# Fitting a minibinder to a helical face of RusA

A helical surface that mixes nonpolar patches with histidines and charges of both signs poses a chemical problem: a binder must cover the greasy parts without stranding polar groups away from water. Here that surface belongs to RusA, a prophage-encoded Holliday junction resolvase from Deinococcus, and a 63-residue minibinder meets it with a beta sheet. Every structure and outcome described here is a computational prediction, and none is a measurement.

Target sequence: MLSLWIPGEALSLNNAYFNRRGGGRTLTPEGRAFKAHVKHLVLQERPALPARGRLALTLQFHGHWETKAGEPRRRDLSNAVKLLEDALFDALGMDDCRVRALSVTATQSDTPGMFVRLETI

Starting binder sequence: MILEAEEDEEEGWAIISFIDGKNIVTPFIARYDDGSVEVEVYSNNAEIAKELKKRLKEELESQ

Modelled complex:
Amino acid sequence: MLSLWIPGEALSLNNAYFNRRGGGRTLTPEGRAFKAHVKHLVLQERPALPARGRLALTLQFHGHWETKAGEPRRRDLSNAVKLLEDALFDALGMDDCRVRALSVTATQSDTPGMFVRLETI
Amino acid sequence: MILEAEEDEEEGWAIISFIDGKNIVTPFIARYDDGSVEVEVYSNNAEIAKELKKRLKEELESQ
């Protein structure tokens, strides 16, 4: 199981990559830094997960997800999920196709961070 | 202790991940063609990230 708090604001997939002429995507420098941040925190936890089988992934995004009026900001949660998932599974050296349960929330908070739980089903 | 370092002189950016005690710190620095500087610092310690970001931005923009 992996259980981890990653301090900092979520980074959108749209800000982590740009599209190349001729296909494919290239990481922006900010995307590289974000993925390095996630990787080193994951490796510090020394997670014990099986090499095969189904996984349940829980993500809780904390940060500036709402305006002062309490309305949702123009931040696509799905783009934050995709990038964090990419970063997590790259760090683990695992295929994210193994995820068969996904739970995601975004919560307004003055303390930005991302909670991650990854466990076997 | 330095965990990893990556840079691209042509594009003008550098990323370094290092350990300072219990803290894991990843500063990112980019300098653009218009002379503007972008600085971001990731860390498991939010106070260190905030302070280092401020110092790096001040240092780089003063030059």

Each trial makes one or more replacements in the parent sequence, the best design up to that point.

## Around the target's H40

Q: What does S17->H do in the binder's second strand?

A: It underperforms the parent sequence in silico by a wide margin. The small serine only grazes the target's A36 and H40, and with histidine the complex has no reliable predicted arrangement. A ring probably needs more room than this spot offers.

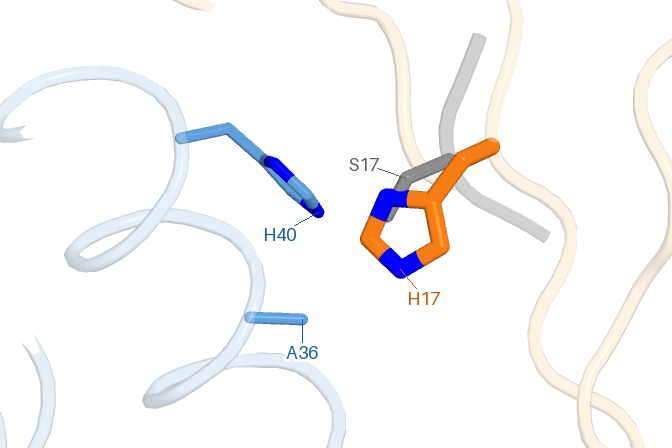
S17->H overlaid on the parent's pose near target A36 and H40, with the old side chain gray, the new one orange and target residues blue. These views use one predicted model apiece and draw its polar contacts as dashes; some don't hold up in repeat predictions, and the text doesn't count them.

Q: How does E4->R fare in the first strand?

A: The variant underperforms in silico. Binder E4 forms a salt bridge with the target's K39, and both hydrogen-bonds to and rests against its H40. Arginine leaves the binding mode uncertain, plausibly because it brings a positive charge up to the lysine.

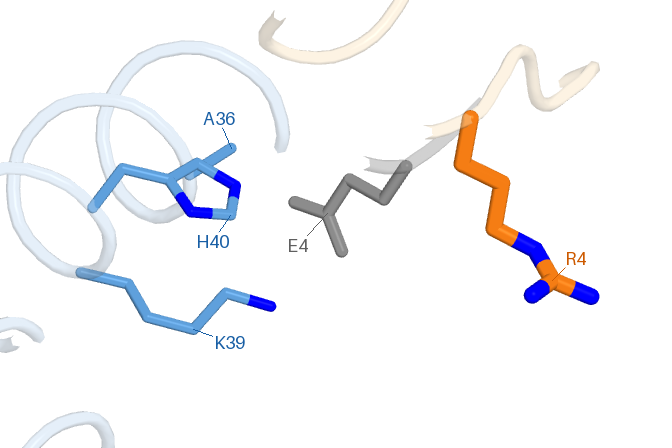
E4->R overlaid on the parent's pose near target A36, K39 and H40.

## The sheet across the target's P29 to H37

Q: What follows from Y42->M in the fourth strand?

A: In silico, methionine underperforms tyrosine. The tyrosine lies against the target's A33, F34 and H37, whereas the variant cannot be placed with confidence. A flexible chain may cover this patch less well than a flat ring.

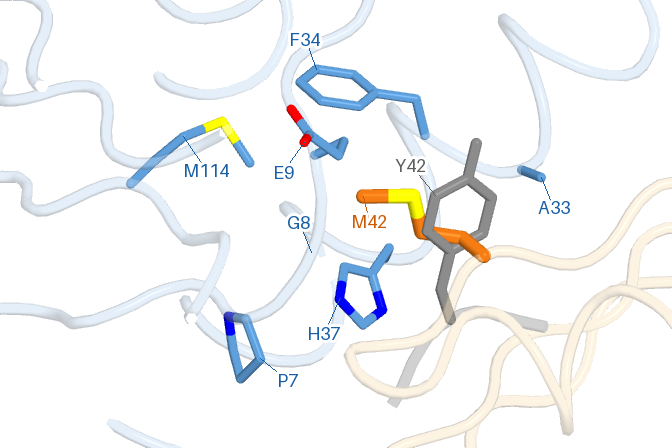
Y42->M with nearby target residues, including A33, F34 and H37.

Q: And A30->E, in the third strand?

A: It performs about level with the parent sequence in silico and is not kept. The alanine has no consistent contact with the target, and glutamate merely brushes the target's P29, so little changes at the interface.

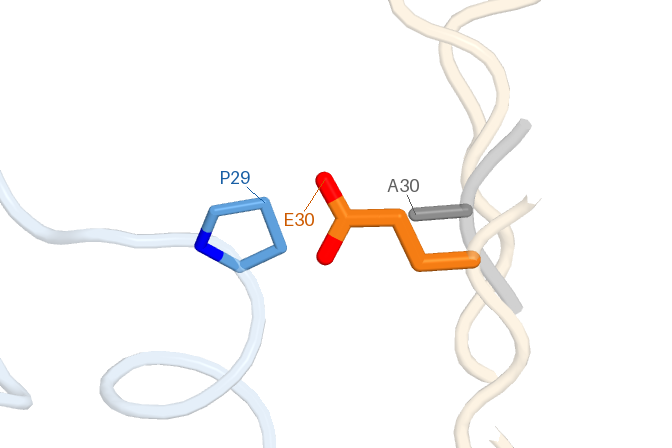
A30->E beside target P29.

Q: What happens with I15->Y/F28->H, in the second and third strands?

A: The pair underperforms in silico. Binder I15 sits against the target's P29, R32 and A33, and binder F28 against its P29, E30 and A33. The variant has no dependable pose. Polar rings may suit this cover over proline and alanine poorly, though the two effects cannot be separated.

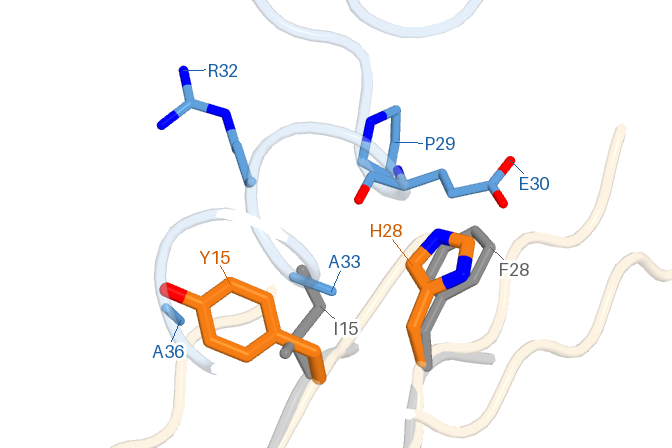
I15->Y/F28->H near target P29, E30, R32, A33 and A36.

Q: How does the third strand respond to T26->R?

A: The design underperforms heavily in silico. Threonine lightly touches the target's A33, A36 and H37, in the middle of the site. With arginine the prediction settles on no clear complex, suggesting that a long, charged side chain is hard to fit between sheet and helix.

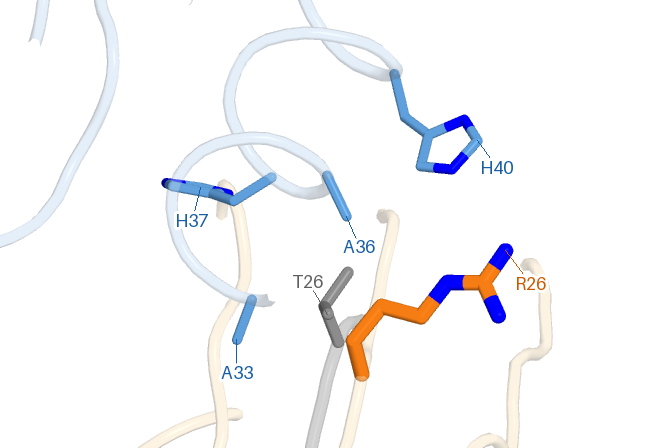
T26->R overlaid on the parent's pose near target A33, A36, H37 and H40.

Q: What comes of E4->R/Y42->W?

A: Together they underperform in silico. No trustworthy pose remains to replace the contacts of binder E4 with the target's K39 and H40, or of binder Y42 with its A33, F34 and H37. Since E4->R is unfavorable alone, this trial says little about tryptophan.

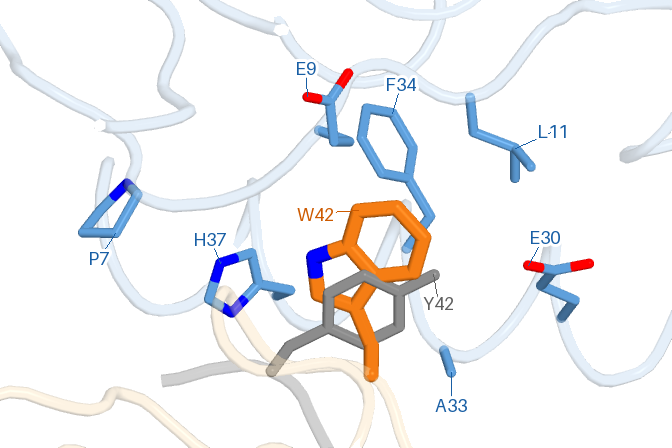
Y42->W with surrounding target residues, including E30, A33, F34 and H37.

Q: What is the effect of Y42->F?

A: It outperforms the parent sequence in silico by a large margin and is carried forward. Phenylalanine keeps the contacts with the target's A33, F34 and H37 and adds one with its E30. Elsewhere, binder I24 now leans on target H37, binder T26 hydrogen-bonds to that histidine, and binder K22 makes a backbone hydrogen bond with target Q44. Removing the hydroxyl may spare a polar group from burial and let the sheet seat more snugly.

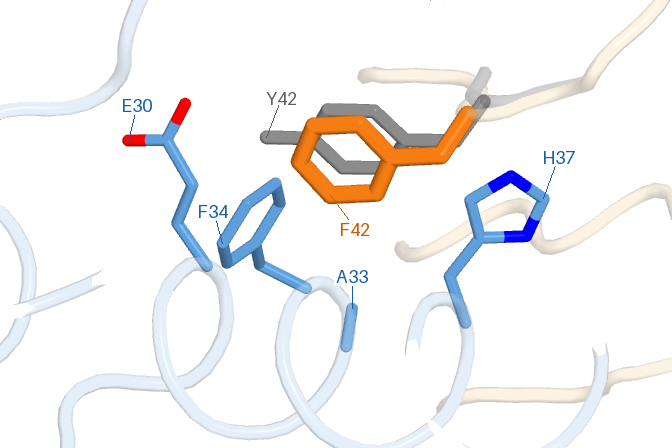
Y42->F beside target E30, A33, F34 and H37.

## The third strand and its neighbors

Q: Where does N23->T, early in the third strand, leave the design?

A: It underperforms sharply in silico. Binder N23 has no lasting contact with the target, so the contacts do not explain why the variant lacks a reliable pose. Asparagine may support the backbone shape coming out of the preceding loop.

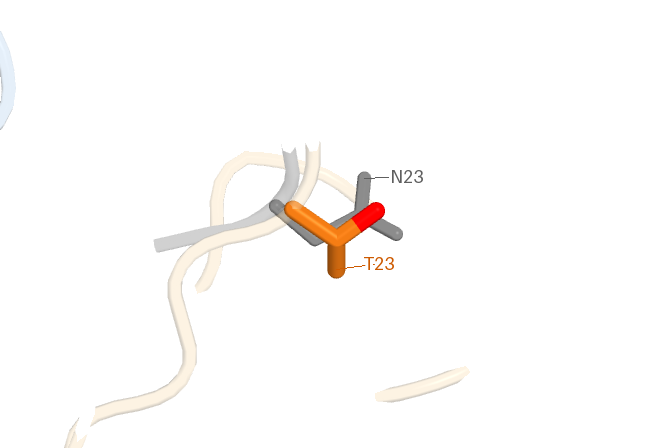
N23->T overlaid on the parent's pose, with no target residue close enough to draw.

Q: How does K22->Q/A30->D, in that loop and the third strand, compare?

A: This combination underperforms in silico. Glutamine preserves the backbone hydrogen bond with the target's Q44. Binder A30, which in this parent sequence rests on target P29, becomes an aspartate that hardly reaches it. That looser contact, or aspartate's poor fit in strands, could matter, but neither replacement is tested alone.

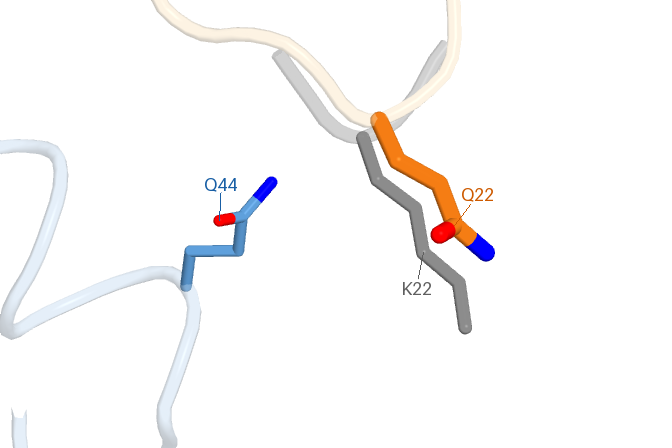
K22->Q beside target Q44.

Q: What about T26->I/F42->L?

A: In silico, the variant underperforms by a long way, and its placement is uncertain. Binder T26 lies against the target's A33 and H37 and hydrogen-bonds to the histidine, which isoleucine's side chain cannot do. Leucine removes the ring that covers target E30, A33, F34 and H37. Either loss could be responsible.

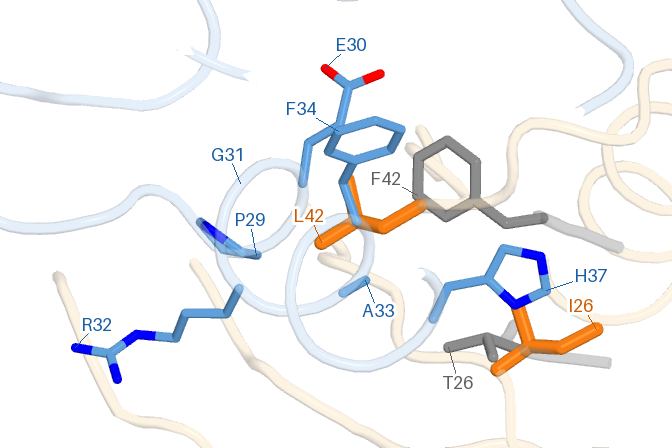
T26->I/F42->L overlaid on the parent's pose near target residues including E30, A33, F34 and H37.

Q: What results from E6->N/I24->R, in the first and third strands?

A: The pair strongly underperforms in silico and yields no convincing complex. Asparagine lacks the charge for binder E6's salt bridge with target R32. Arginine puts a charge where binder I24 nestles among the target's H37, H40, L41 and Q44. Disturbing that broad contact is a plausible cause, though the trial does not isolate it.

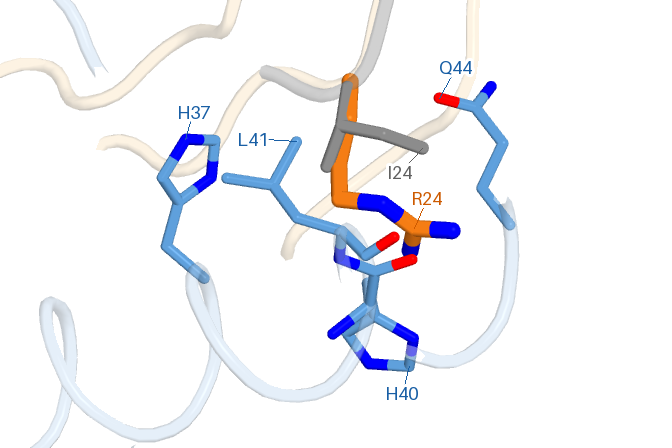
I24->R overlaid on the parent's pose near target H37, H40, L41 and Q44.

Q: How does K22->N/F28->L turn out?

A: It outperforms in silico and becomes the parent sequence. Asparagine retains the backbone hydrogen bond with target Q44, and leucine covers the same target residues as phenylalanine: P29, E30 and A33. Binder S17 now presses on target H40, while the salt bridge from binder E6 to target R32 disappears. A smaller hydrophobe or a better loop residue might adjust the fit, but the credit belongs to the pair.

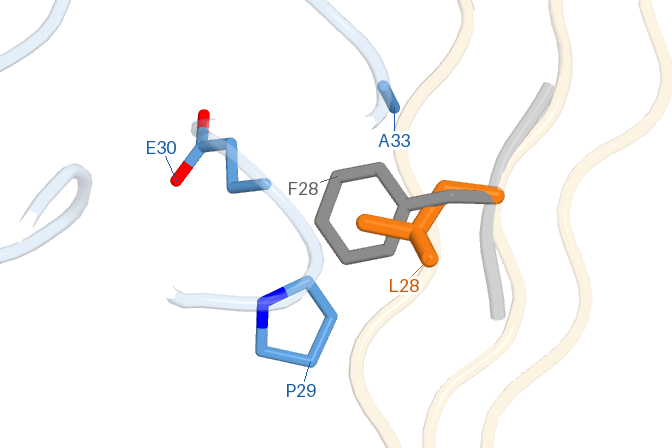
F28->L beside target P29, E30 and A33.

## Across the strands and their flanks

Q: What does S17->T/E38->F bring to the second and fourth strands?

A: The variant roughly matches the parent sequence in silico and is set aside. Threonine rests on target H40 as serine does. Phenylalanine turns a like-charge encounter with target E30 into a packing contact. Binder E4 also packs against target H40 and binder E6 regains target R32, but binder A30 loses its contact with target P29. These shifts bring no net benefit.

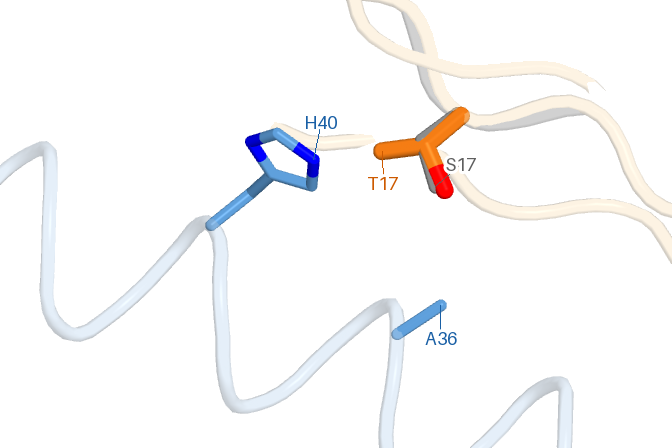
S17->T near target A36 and H40.

Q: What is the outcome of E9->P/R55->A, in a loop and the binder's helix?

A: Performance in silico is essentially unchanged, and the parent sequence stays. Neither position makes steady contact with the target before or after, which probably explains the tolerance. The salt bridge between binder E6 and target R32 reappears without an overall gain.

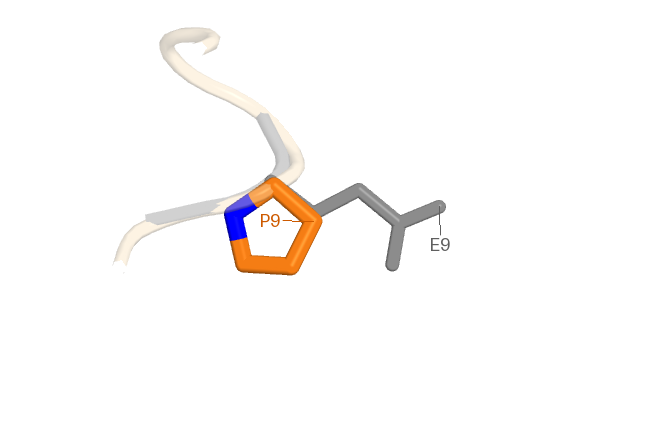
E9->P, with no target residue close enough to draw.

Q: How does P27->V/A30->E perform in the third strand?

A: It outperforms the parent sequence in silico, and both replacements are kept. Binder position 27 has no steady target contact with either residue, and glutamate rests on target P29 as alanine does. Binder E6 recovers its salt bridge with target R32, and binder E38 no longer sits close to the like charge of target E30. Valine may regularize the strand, since it suits sheets far better than proline. A30->E alone is neutral in an earlier parent sequence, which points toward valine without proving its role.

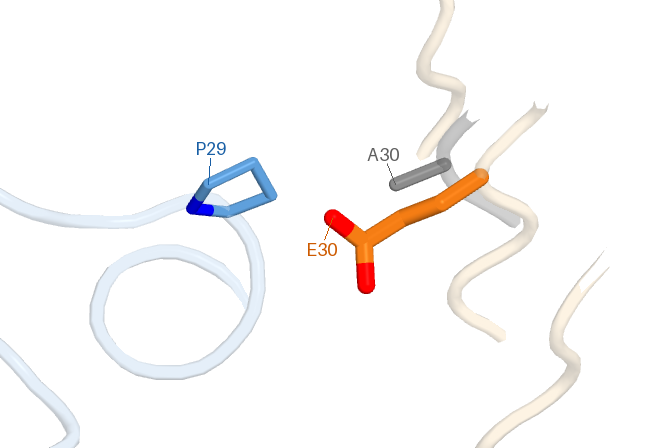
A30->E beside target P29.

Q: What does E4->S/S17->A do in the first two strands?

A: It ties approximately with the parent sequence in silico and is not adopted. Serine at binder position 4 keeps the hydrogen bond to target H40 but gives up the salt bridge with target K39. Binder S17 here only grazes target A36 and H40, and alanine grazes just H40. Binder T26 also loses contact with target A33. The bridge appears dispensable in this combination.

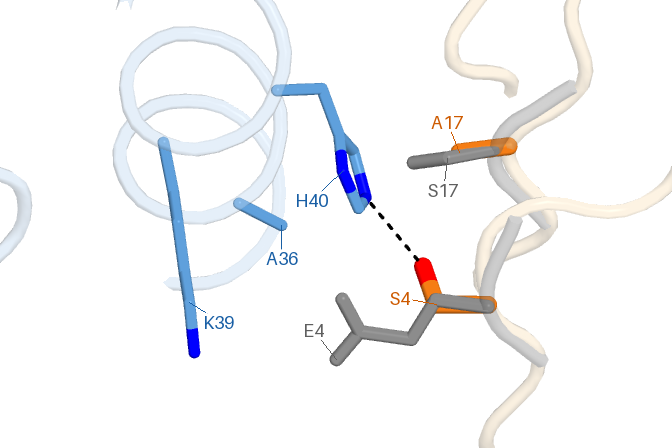
E4->S/S17->A near target A36, K39 and H40.

## The whole interface

The best design carries K22->N/P27->V/F28->L/A30->E/Y42->F. It far outperforms the starting binder in silico, and its interface is predicted with confidence.

Final binder sequence: MILEAEEDEEEGWAIISFIDGNNIVTVLIERYDDGSVEVEVFSNNAEIAKELKKRLKEELESQ

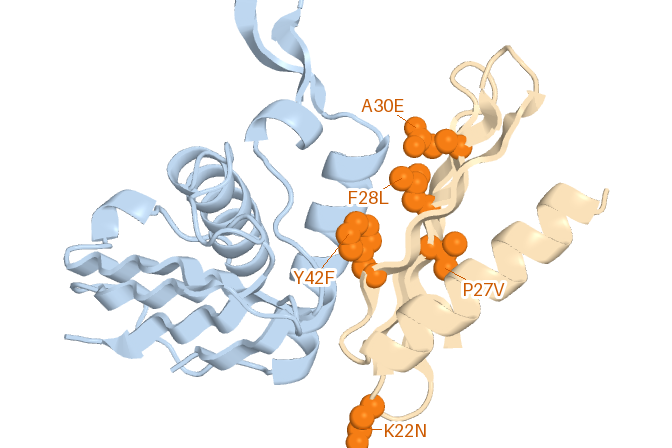
The final complex, with the target pale blue, the binder pale orange and side chains that differ from the start as orange spheres.

The predictions favor a largely nonpolar sheet face over the target's helical surface. Binder F42 covers target A33, F34 and H37, where phenylalanine does better than tyrosine, and tyrosine better than methionine. Binder W13, I15 and L28 cover the patch around target P29, R32 and A33, while binder I24 fills the space by target H37, H40, L41 and Q44. Between them, the compact, polar binder T26 hydrogen-bonds to target H37.

Around this core, binder N22 makes a backbone hydrogen bond with target Q44, and binder E4 and E6 pair with target K39 and R32, although good designs can lack either salt bridge. Binder L3, N44 and A46 add contacts with target H40, L41 and P7, respectively. Binder E40 remains near the like charge of target E30, and no trial replaces it.

The predictions also favor a small side chain at binder position 17, asparagine over threonine at 23, and probably a strand-forming residue at 27. They argue against histidine at binder position 17 and arginine at 4 or 26. With less certainty, because the evidence comes from paired replacements, they also discourage a charge at binder position 24 and polar rings at 15 and 28.